# Side-chain swaps in a nanobody against an archaeal K Homology domain-containing protein

Target, an archaeal K Homology domain-containing protein (possibly a single domain of it): MVNTIDMQGLRYLSLFRKITKLETRYCFLYNEILMFCVHKHDIPQALGRNGENLKKMSDILKRRVRIIQIPKGIETAKQFIQAVIAPVTFKEIEITPNELIVNAGSENKAALLGRNKRRLNEMKTIVKDFFRVEYKVI

Starting nanobody (VHH): QVQLQESGGGLVQAGGSLRLSCTTSGFTSSDYGISWFRQAPGEEREFVGRISWSGSITRYADSVKGRFTISRDNAKNTFYLQMNSLKTEDTAVYYCAAFSYSKRTWYWGQGTQVTVSS

The two are predicted to dock like this:
Amino acid sequence: MVNTIDMQGLRYLSLFRKITKLETRYCFLYNEILMFCVHKHDIPQALGRNGENLKKMSDILKRRVRIIQIPKGIETAKQFIQAVIAPVTFKEIEITPNELIVNAGSENKAALLGRNKRRLNEMKTIVKDFFRVEYKVI
Amino acid sequence: QVQLQESGGGLVQAGGSLRLSCTTSGFTSSDYGISWFRQAPGEEREFVGRISWSGSITRYADSVKGRFTISRDNAKNTFYLQMNSLKTEDTAVYYCAAFSYSKRTWYWGQGTQVTVSS
Repeated sequence: MVNTIDMQGLRYLSLFRKITKLETRYCFLYNEILMFCVHKHDIPQALGRNGENLKKMSDILKRRVRIIQIPKGIETAKQFIQAVIAPVTFKEIEITPNELIVNAGSENKAALLGRNKRRLNEMKTIVKDFFRVEYKVI
Repeated sequence: QVQLQESGGGLVQAGGSLRLSCTTSGFTSSDYGISWFRQAPGEEREFVGRISWSGSITRYADSVKGRFTISRDNAKNTFYLQMNSLKTEDTAVYYCAAFSYSKRTWYWGQGTQVTVSS
């Protein structure tokens, strides 16, 4: 399943393949960071020796880039959310058949919502794309 | 072997209170929250409320909000449904349940009857 929806997303994936020699269908933006999801065993190759692949991609794209592990379904959603929102933390995550609910705690809720609810809306799309459930912050 | 067992049902007068218990065993993941459902004769099973495993996330159906409270006992894997200001419309078999993400299915208790008389 391709998690990019436009020509710019195809450009990101093409560059990723050229630089890392890996293929992924999963990239997205969160909080101004472009994230590529790969299998755990591919992370070293995606980063390159001393992070050289990551640095090269970031320089070409003029944007911060992060490599994260592709989730293996809803049961790994907690680790995935933690990786996407880092360094922001949460108190608890609850997963029901239809929803993924994050209790951010009062200190972190504003950061997870973002100005004009930007981060909330970005994460809603990401969570729906990967897990097919609705995302809420409380 | 995930198991849930409800207890504490019975007959109570309208306006009264009752506390149900749900004892759980065999859970291998702390990600399981406990939900309460109820079913009156001839009706579909209705969501009542849910509490996350840590207790920090709760949700209630509009029909019971403000009257029912879900809580848990950390030491004993027991969850409670405190029902106050009971109405005859609350008469039902009450079930506790947990959803397994890996098997995509619900585990249900056997149910406990609550009867609210006028």

The site lay mainly on target strands, comprising Glu92 through Thr96, Ile101, Asn103 and Ile138, along with loop residues Ile74, Glu75 and Pro97 and helix residue Lys78. In the starting design, the binder's CDR2 loop faced the acidic Glu92 and Glu94, while CDR3 lay against the nonpolar Ile74, Ile95 and Pro97. Residues are numbered sequentially along each chain, without an antibody numbering scheme.

All structures and binding effects were computational predictions, and none was measured experimentally. Each variant was built on the running best, initially the starting design, and compared with it.

## S56D

Replacing binder Ser56 in CDR2 with aspartate was predicted to impair binding. The serine had formed side-chain and backbone hydrogen bonds with target Glu92 and Asn103. The variant could not be placed reliably on the target, so its contacts were unknown. A likely cause was repulsion between the new carboxylate and that of Glu92.

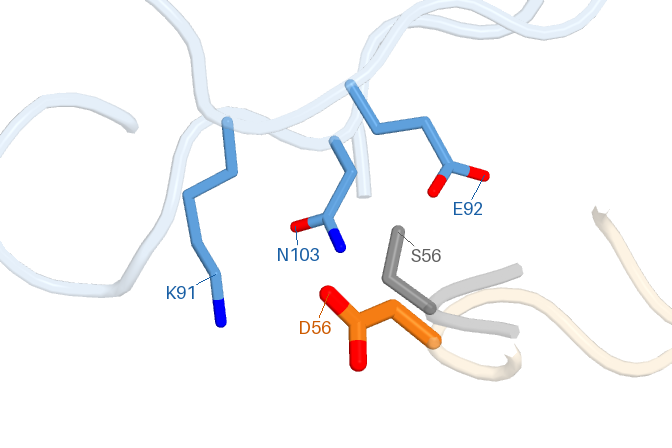
The S56D swap beside target Lys91, Glu92 and Asn103, with the old side chain in gray, the new one in orange and target residues in blue. Only one of the repeated predictions is pictured each time, with dashes for its possible hydrogen bonds; a bond that most other predictions lack is treated as absent in the text.

## S56G and Y101S

The variant combining S56G in CDR2 with Y101S in CDR3 scored below the running best. Glycine removed the hydroxyl that binder Ser56 had offered to target Glu92 and Asn103. Serine removed the ring of binder Tyr101, a residue that had rested against target Ile74 and Ile95 and hydrogen-bonded to the Ile95 backbone. No dependable bound arrangement emerged, and either loss could have been responsible.

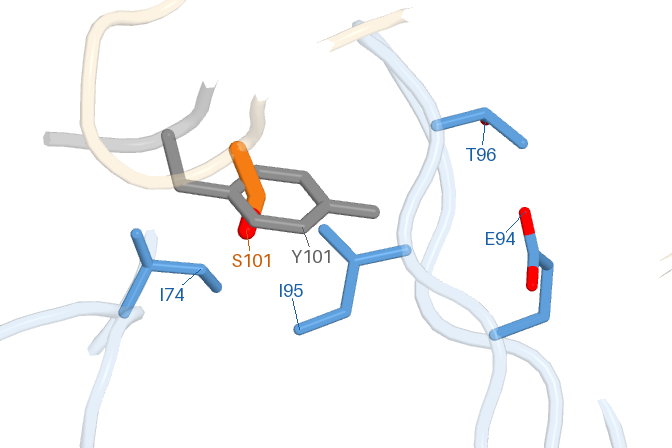
The Y101S swap with target Ile74, Glu94, Ile95 and Thr96.

## R50Y and S56Y

With tyrosines at CDR2 positions 50 and 56, the nanobody was expected to be a much weaker binder. Its Arg50 had lain against target Thr96 and formed a salt bridge with target Glu99, which a neutral ring cannot reproduce. At position 56, tyrosine retained a hydroxyl but carried it much farther from the backbone, possibly too far for the original hydrogen bonds. The modelled complex was too uncertain to confirm either explanation.

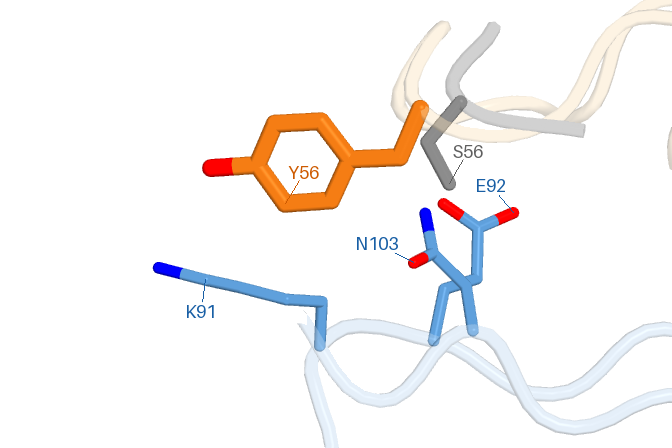
The S56Y swap with target Lys91, Glu92 and Asn103.

## W53E and I57A

Together, the CDR2 swaps W53E and I57A were predicted to impair binding severely. Binder Trp53 had only grazed target Glu92 and Glu94, whereas binder Ile57 had nestled among Glu92, Glu94, Ile101, Asn103 and Ile138 of the target. The new contacts could not be established. Alanine probably left that surface poorly covered, and glutamate added negative charge near an acidic strand, but the two effects were not separated.

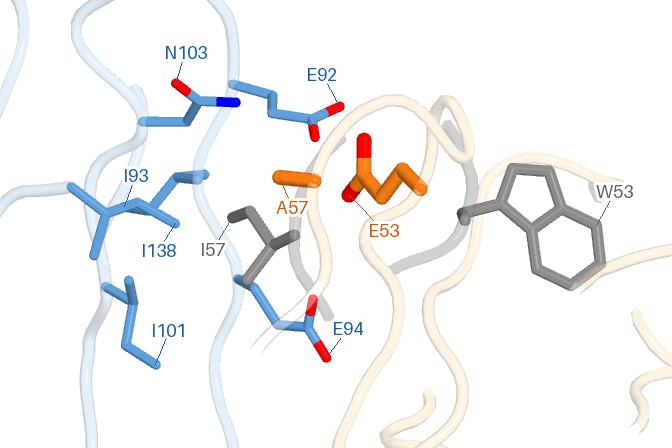
The I57A and W53E swaps with target Glu92, Ile93, Glu94, Ile101, Asn103 and Ile138.

## G55N

The single CDR2 swap G55N scored far below the running best. Binder Gly55 had made only marginal contact with target Glu92, and the variant had no well-defined binding position, so the contacts did not explain the result. Glycine allows backbone angles that are costly for most residues, and it may have shaped the turn that presented the neighbouring Ser54 and Ser56.

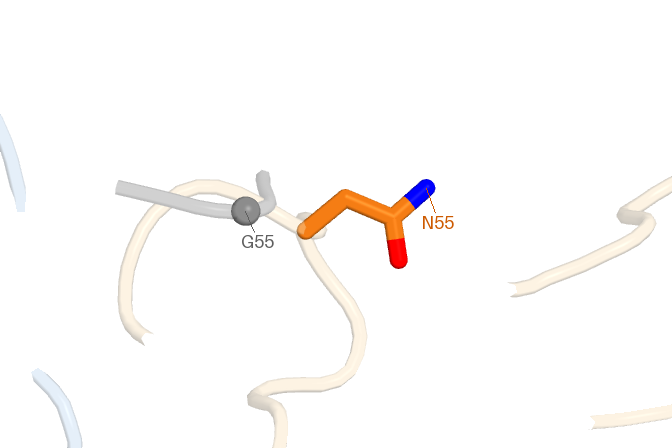
The G55N swap, with no target residue near enough to be drawn.

## R50N and S56R

A large loss of binding was predicted when R50N and S56R were combined in CDR2. Asparagine lacked the reach and charge with which binder Arg50 had paired with target Glu99. Arginine at position 56 was complementary in charge to target Glu92, but may have been too long to replace the close hydrogen bonds of serine. With no trustworthy model of the complex, both explanations remained inferences.

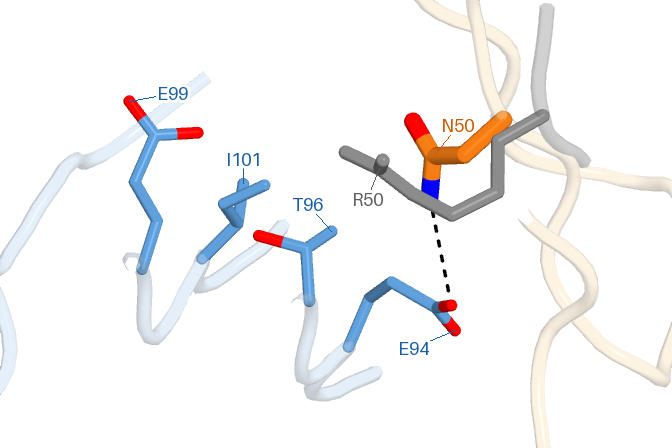
The R50N swap with target Glu94, Thr96, Glu99 and Ile101.

## G33D and S54G

Pairing G33D in CDR1 with S54G in CDR2 gave a variant expected to bind far more weakly. Binder Ser54 had sat against target Glu92 and hydrogen-bonded to it through both side chain and backbone, while binder Gly33 had just brushed target Glu94. The variant's placement was unresolved. Loss of the serine hydroxyl, a new carboxylate near Glu94, or both could have accounted for the decline.

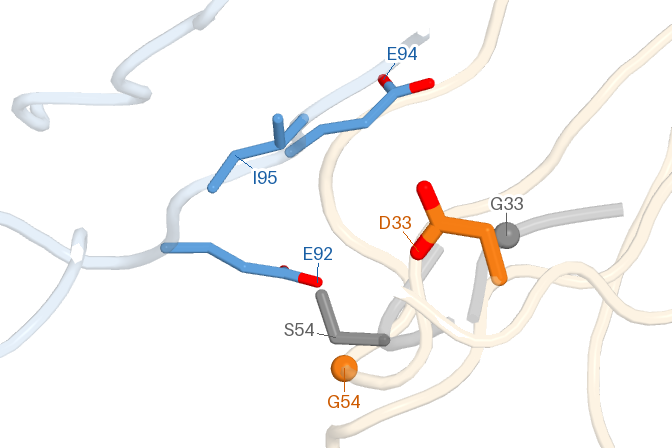
The S54G and G33D swaps with target Glu92, Glu94 and Ile95.

## F99W

Exchanging binder Phe99 in CDR3 for tryptophan was predicted to improve binding. Phenylalanine had contacted target Pro97, and tryptophan kept that contact while extending to target Thr96. Aromatic faces pack well against proline rings, and the larger indole probably covered more of this surface. Because the swap was made alone, the gain could be assigned to it, and F99W was carried forward in the running best.

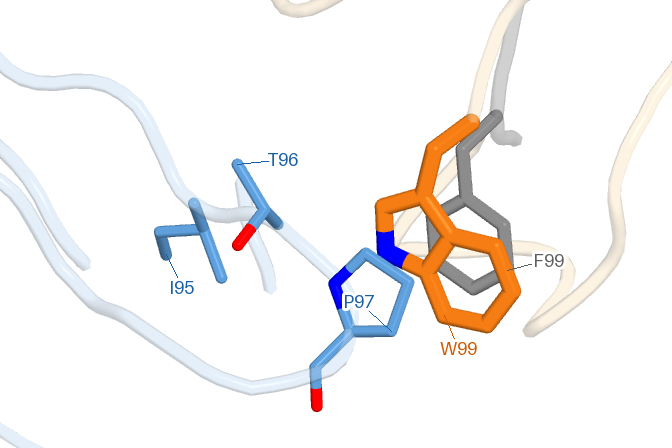
The F99W swap with target Ile95, Thr96 and Pro97.

## S52A and I57N

Adding S52A and I57N in CDR2 produced a variant that scored far below the new running best. Binder Ser52 had hydrogen-bonded to target Glu92 and leaned on Glu94, and binder Ile57 had contacted target Glu92, Ile93, Ile101, Asn103 and Ile138. No reliable bound structure was obtained. Alanine could not supply the side-chain hydrogen bond, and polar asparagine was presumably a poor partner for the target isoleucines, although neither swap was tested alone.

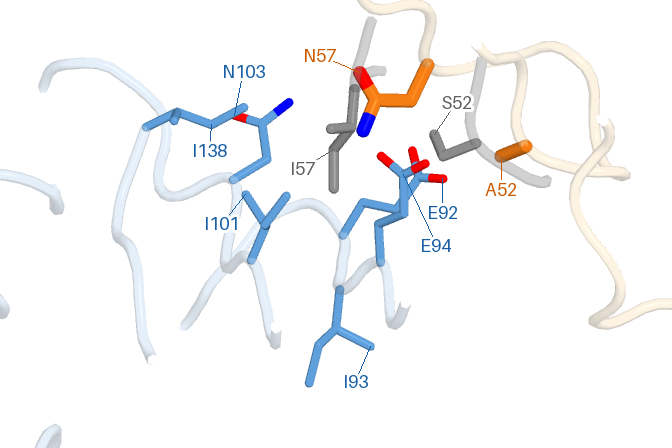
The I57N and S52A swaps with target Glu92, Ile93, Glu94, Ile101, Asn103 and Ile138.

## W53Y and W106Y

The variant carrying W53Y in CDR2 and W106Y in CDR3 was expected to be a stronger binder. Where binder Trp53 had only skimmed target Glu92, Tyr53 made a backbone hydrogen bond to it. Binder Tyr106 lay against target Pro97, as the tryptophan had. The smaller ring at position 53 may have let CDR2 settle closer to the strand, but the gain belonged to the pair. Both swaps joined F99W in the running best.

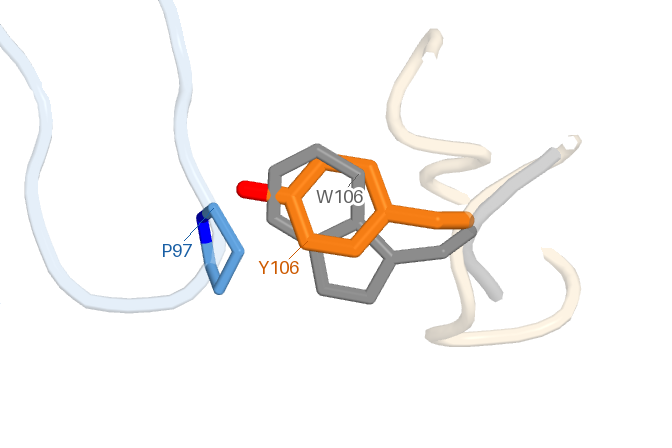
The W106Y swap with target Pro97.

## I57V and Y101F

The swaps I57V in CDR2 and Y101F in CDR3 were predicted to impair binding greatly, despite being chemically conservative. Binder Ile57 had contacted target Glu92, Glu94, Ile101, Asn103 and Ile138. Binder Tyr101 now rested on target Ile74, Glu75 and Ile95, without its earlier hydrogen bond. Valine may have been too short to fill the space of isoleucine, but the variant's geometry was uncertain, and a cost from losing the tyrosine hydroxyl could not be excluded.

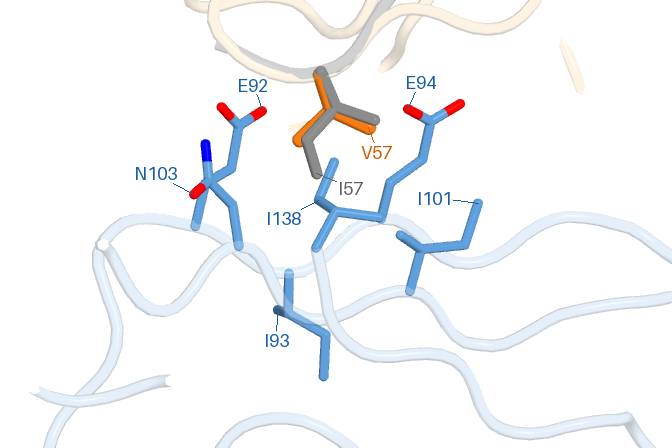
The I57V swap with target Glu92, Ile93, Glu94, Ile101, Asn103 and Ile138.

## S56T and Y101P

With S56T in CDR2 and Y101P in CDR3, the variant scored above the running best and replaced it. Binder Thr56 preserved the side-chain and backbone hydrogen bonds to target Glu92 and Asn103. Unlike aspartate, glycine, tyrosine or arginine, threonine holds a hydroxyl at the same distance from the backbone as serine, which probably explained why it was accommodated.

Binder Pro101 stayed against target Ile74 and Ile95 but lost the contact with Glu75, showing that an aromatic ring was not essential there in the model. Both new residues restrict backbone motion and may have steadied their loops, though the contacts alone did not explain the gain or identify its source.

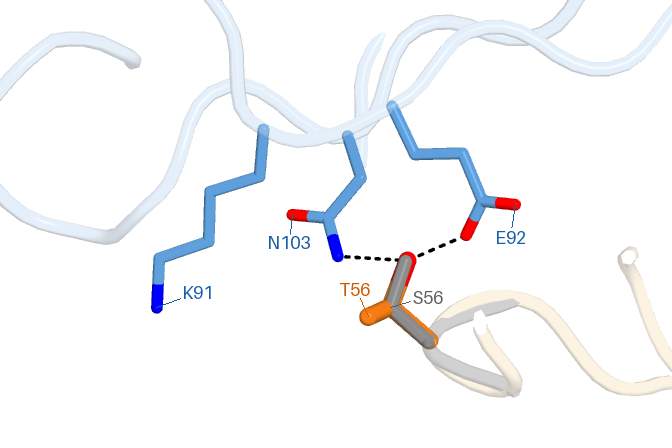
The S56T swap with target Lys91, Glu92 and Asn103.

## R50W and I51H

Introducing R50W and I51H into CDR2 was expected to yield a much weaker binder. In the running best, binder Arg50 lay along target Glu94 and Thr96, and its salt bridge was now with Glu94. Binder Ile51 made only slight contact with that glutamate. The variant did not adopt a convincing position. As with tyrosine and asparagine at position 50, loss of the positive charge was a plausible cause, although histidine at position 51 could also have disturbed the nanobody's own packing.

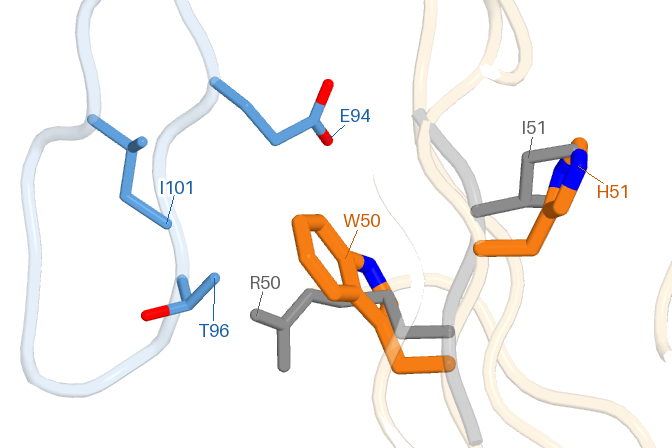
The R50W and I51H swaps with target Glu94, Thr96 and Ile101.

## S52N and W99I

The combination of S52N in CDR2 and W99I in CDR3 scored far below the running best. Binder Ser52 had hydrogen-bonded to target Glu92, and binder Trp99 had covered target Thr96 and Pro97. Contacts for the replacements could not be assigned with confidence. Asparagine may have been too bulky for the serine's place, and isoleucine lacked the broad, flat face that phenylalanine and especially tryptophan could offer.

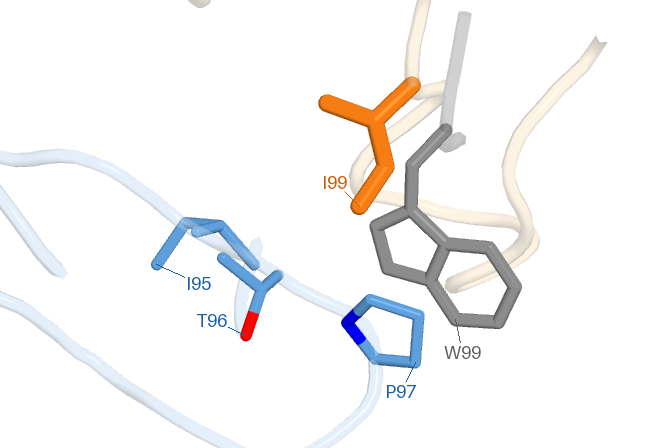
The W99I swap with target Ile95, Thr96 and Pro97.

## S102R

Changing binder Ser102 in CDR3 to arginine left predicted binding essentially unchanged. Serine had touched and hydrogen-bonded to target Glu75, whereas arginine made only glancing contact with target Ile74 and Glu75 and formed no salt bridge. Either the hydrogen bond contributed little, or longer-range attraction to the glutamate offset its loss. The running best retained Ser102.

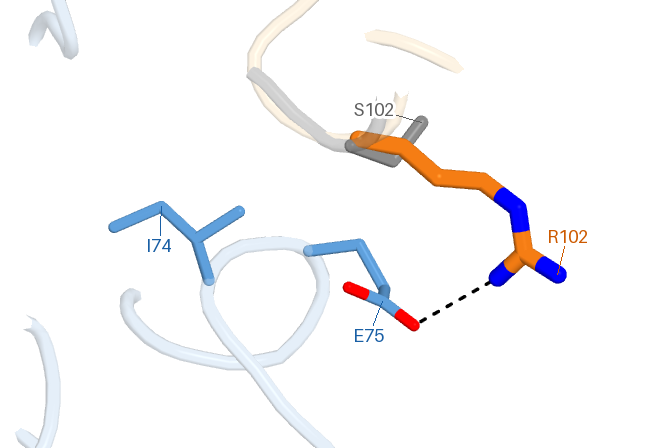
The S102R swap with target Ile74 and Glu75.

## W53Y, S56T, F99W, Y101P and W106Y together

The best design overall carried these five swaps. It scored far above the starting nanobody, and its interface was predicted with confidence.

Final sequence: QVQLQESGGGLVQAGGSLRLSCTTSGFTSSDYGISWFRQAPGEEREFVGRISYSGTITRYADSVKGRFTISRDNAKNTFYLQMNSLKTEDTAVYYCAAWSPSKRTYYWGQGTQVTVSS

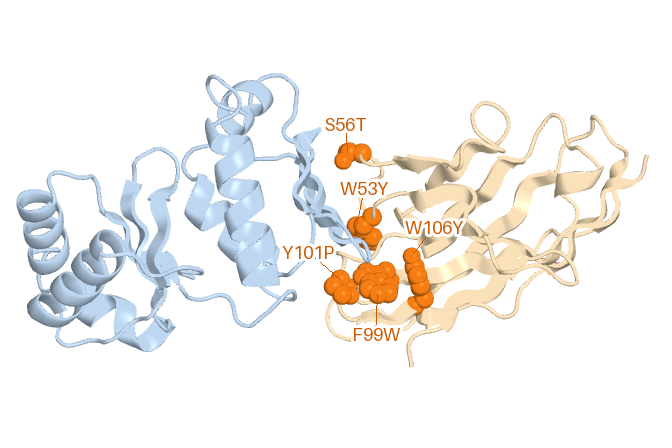
The whole final complex, with the target in pale blue, the binder in pale orange and side chains that differ from the start as orange spheres.

## What the target wants from a binder

The predictions favored a CDR2 that surrounded target Glu92 with hydrogen bonds. This meant short hydroxyl side chains at binder positions 52, 54 and 56, with serine or threonine at 56 also reaching target Asn103, and a backbone hydrogen bond at Tyr53. They also favored keeping binder Gly55 in the turn, Ile57 against target Ile101 and Ile138, and Arg50 within reach of a target glutamate.

In CDR3, the predictions favored aromatic rings at binder positions 99 and 106 against target Pro97, with tryptophan at 99 the only individually isolated gain. Proline at binder position 101 was sufficient to contact target Ile74 and Ile95, and position 102 accepted either serine or arginine.

The clearest swaps to avoid were aspartate at binder position 56 and asparagine at 55, each of which impaired predicted binding alone. Evidence from paired swaps was less specific, but it argued against adding acidic residues near target Glu92 and Glu94, removing the charge of binder Arg50, shortening Ile57, or exchanging the small CDR2 hydroxyl residues for bulky or hydroxyl-free ones.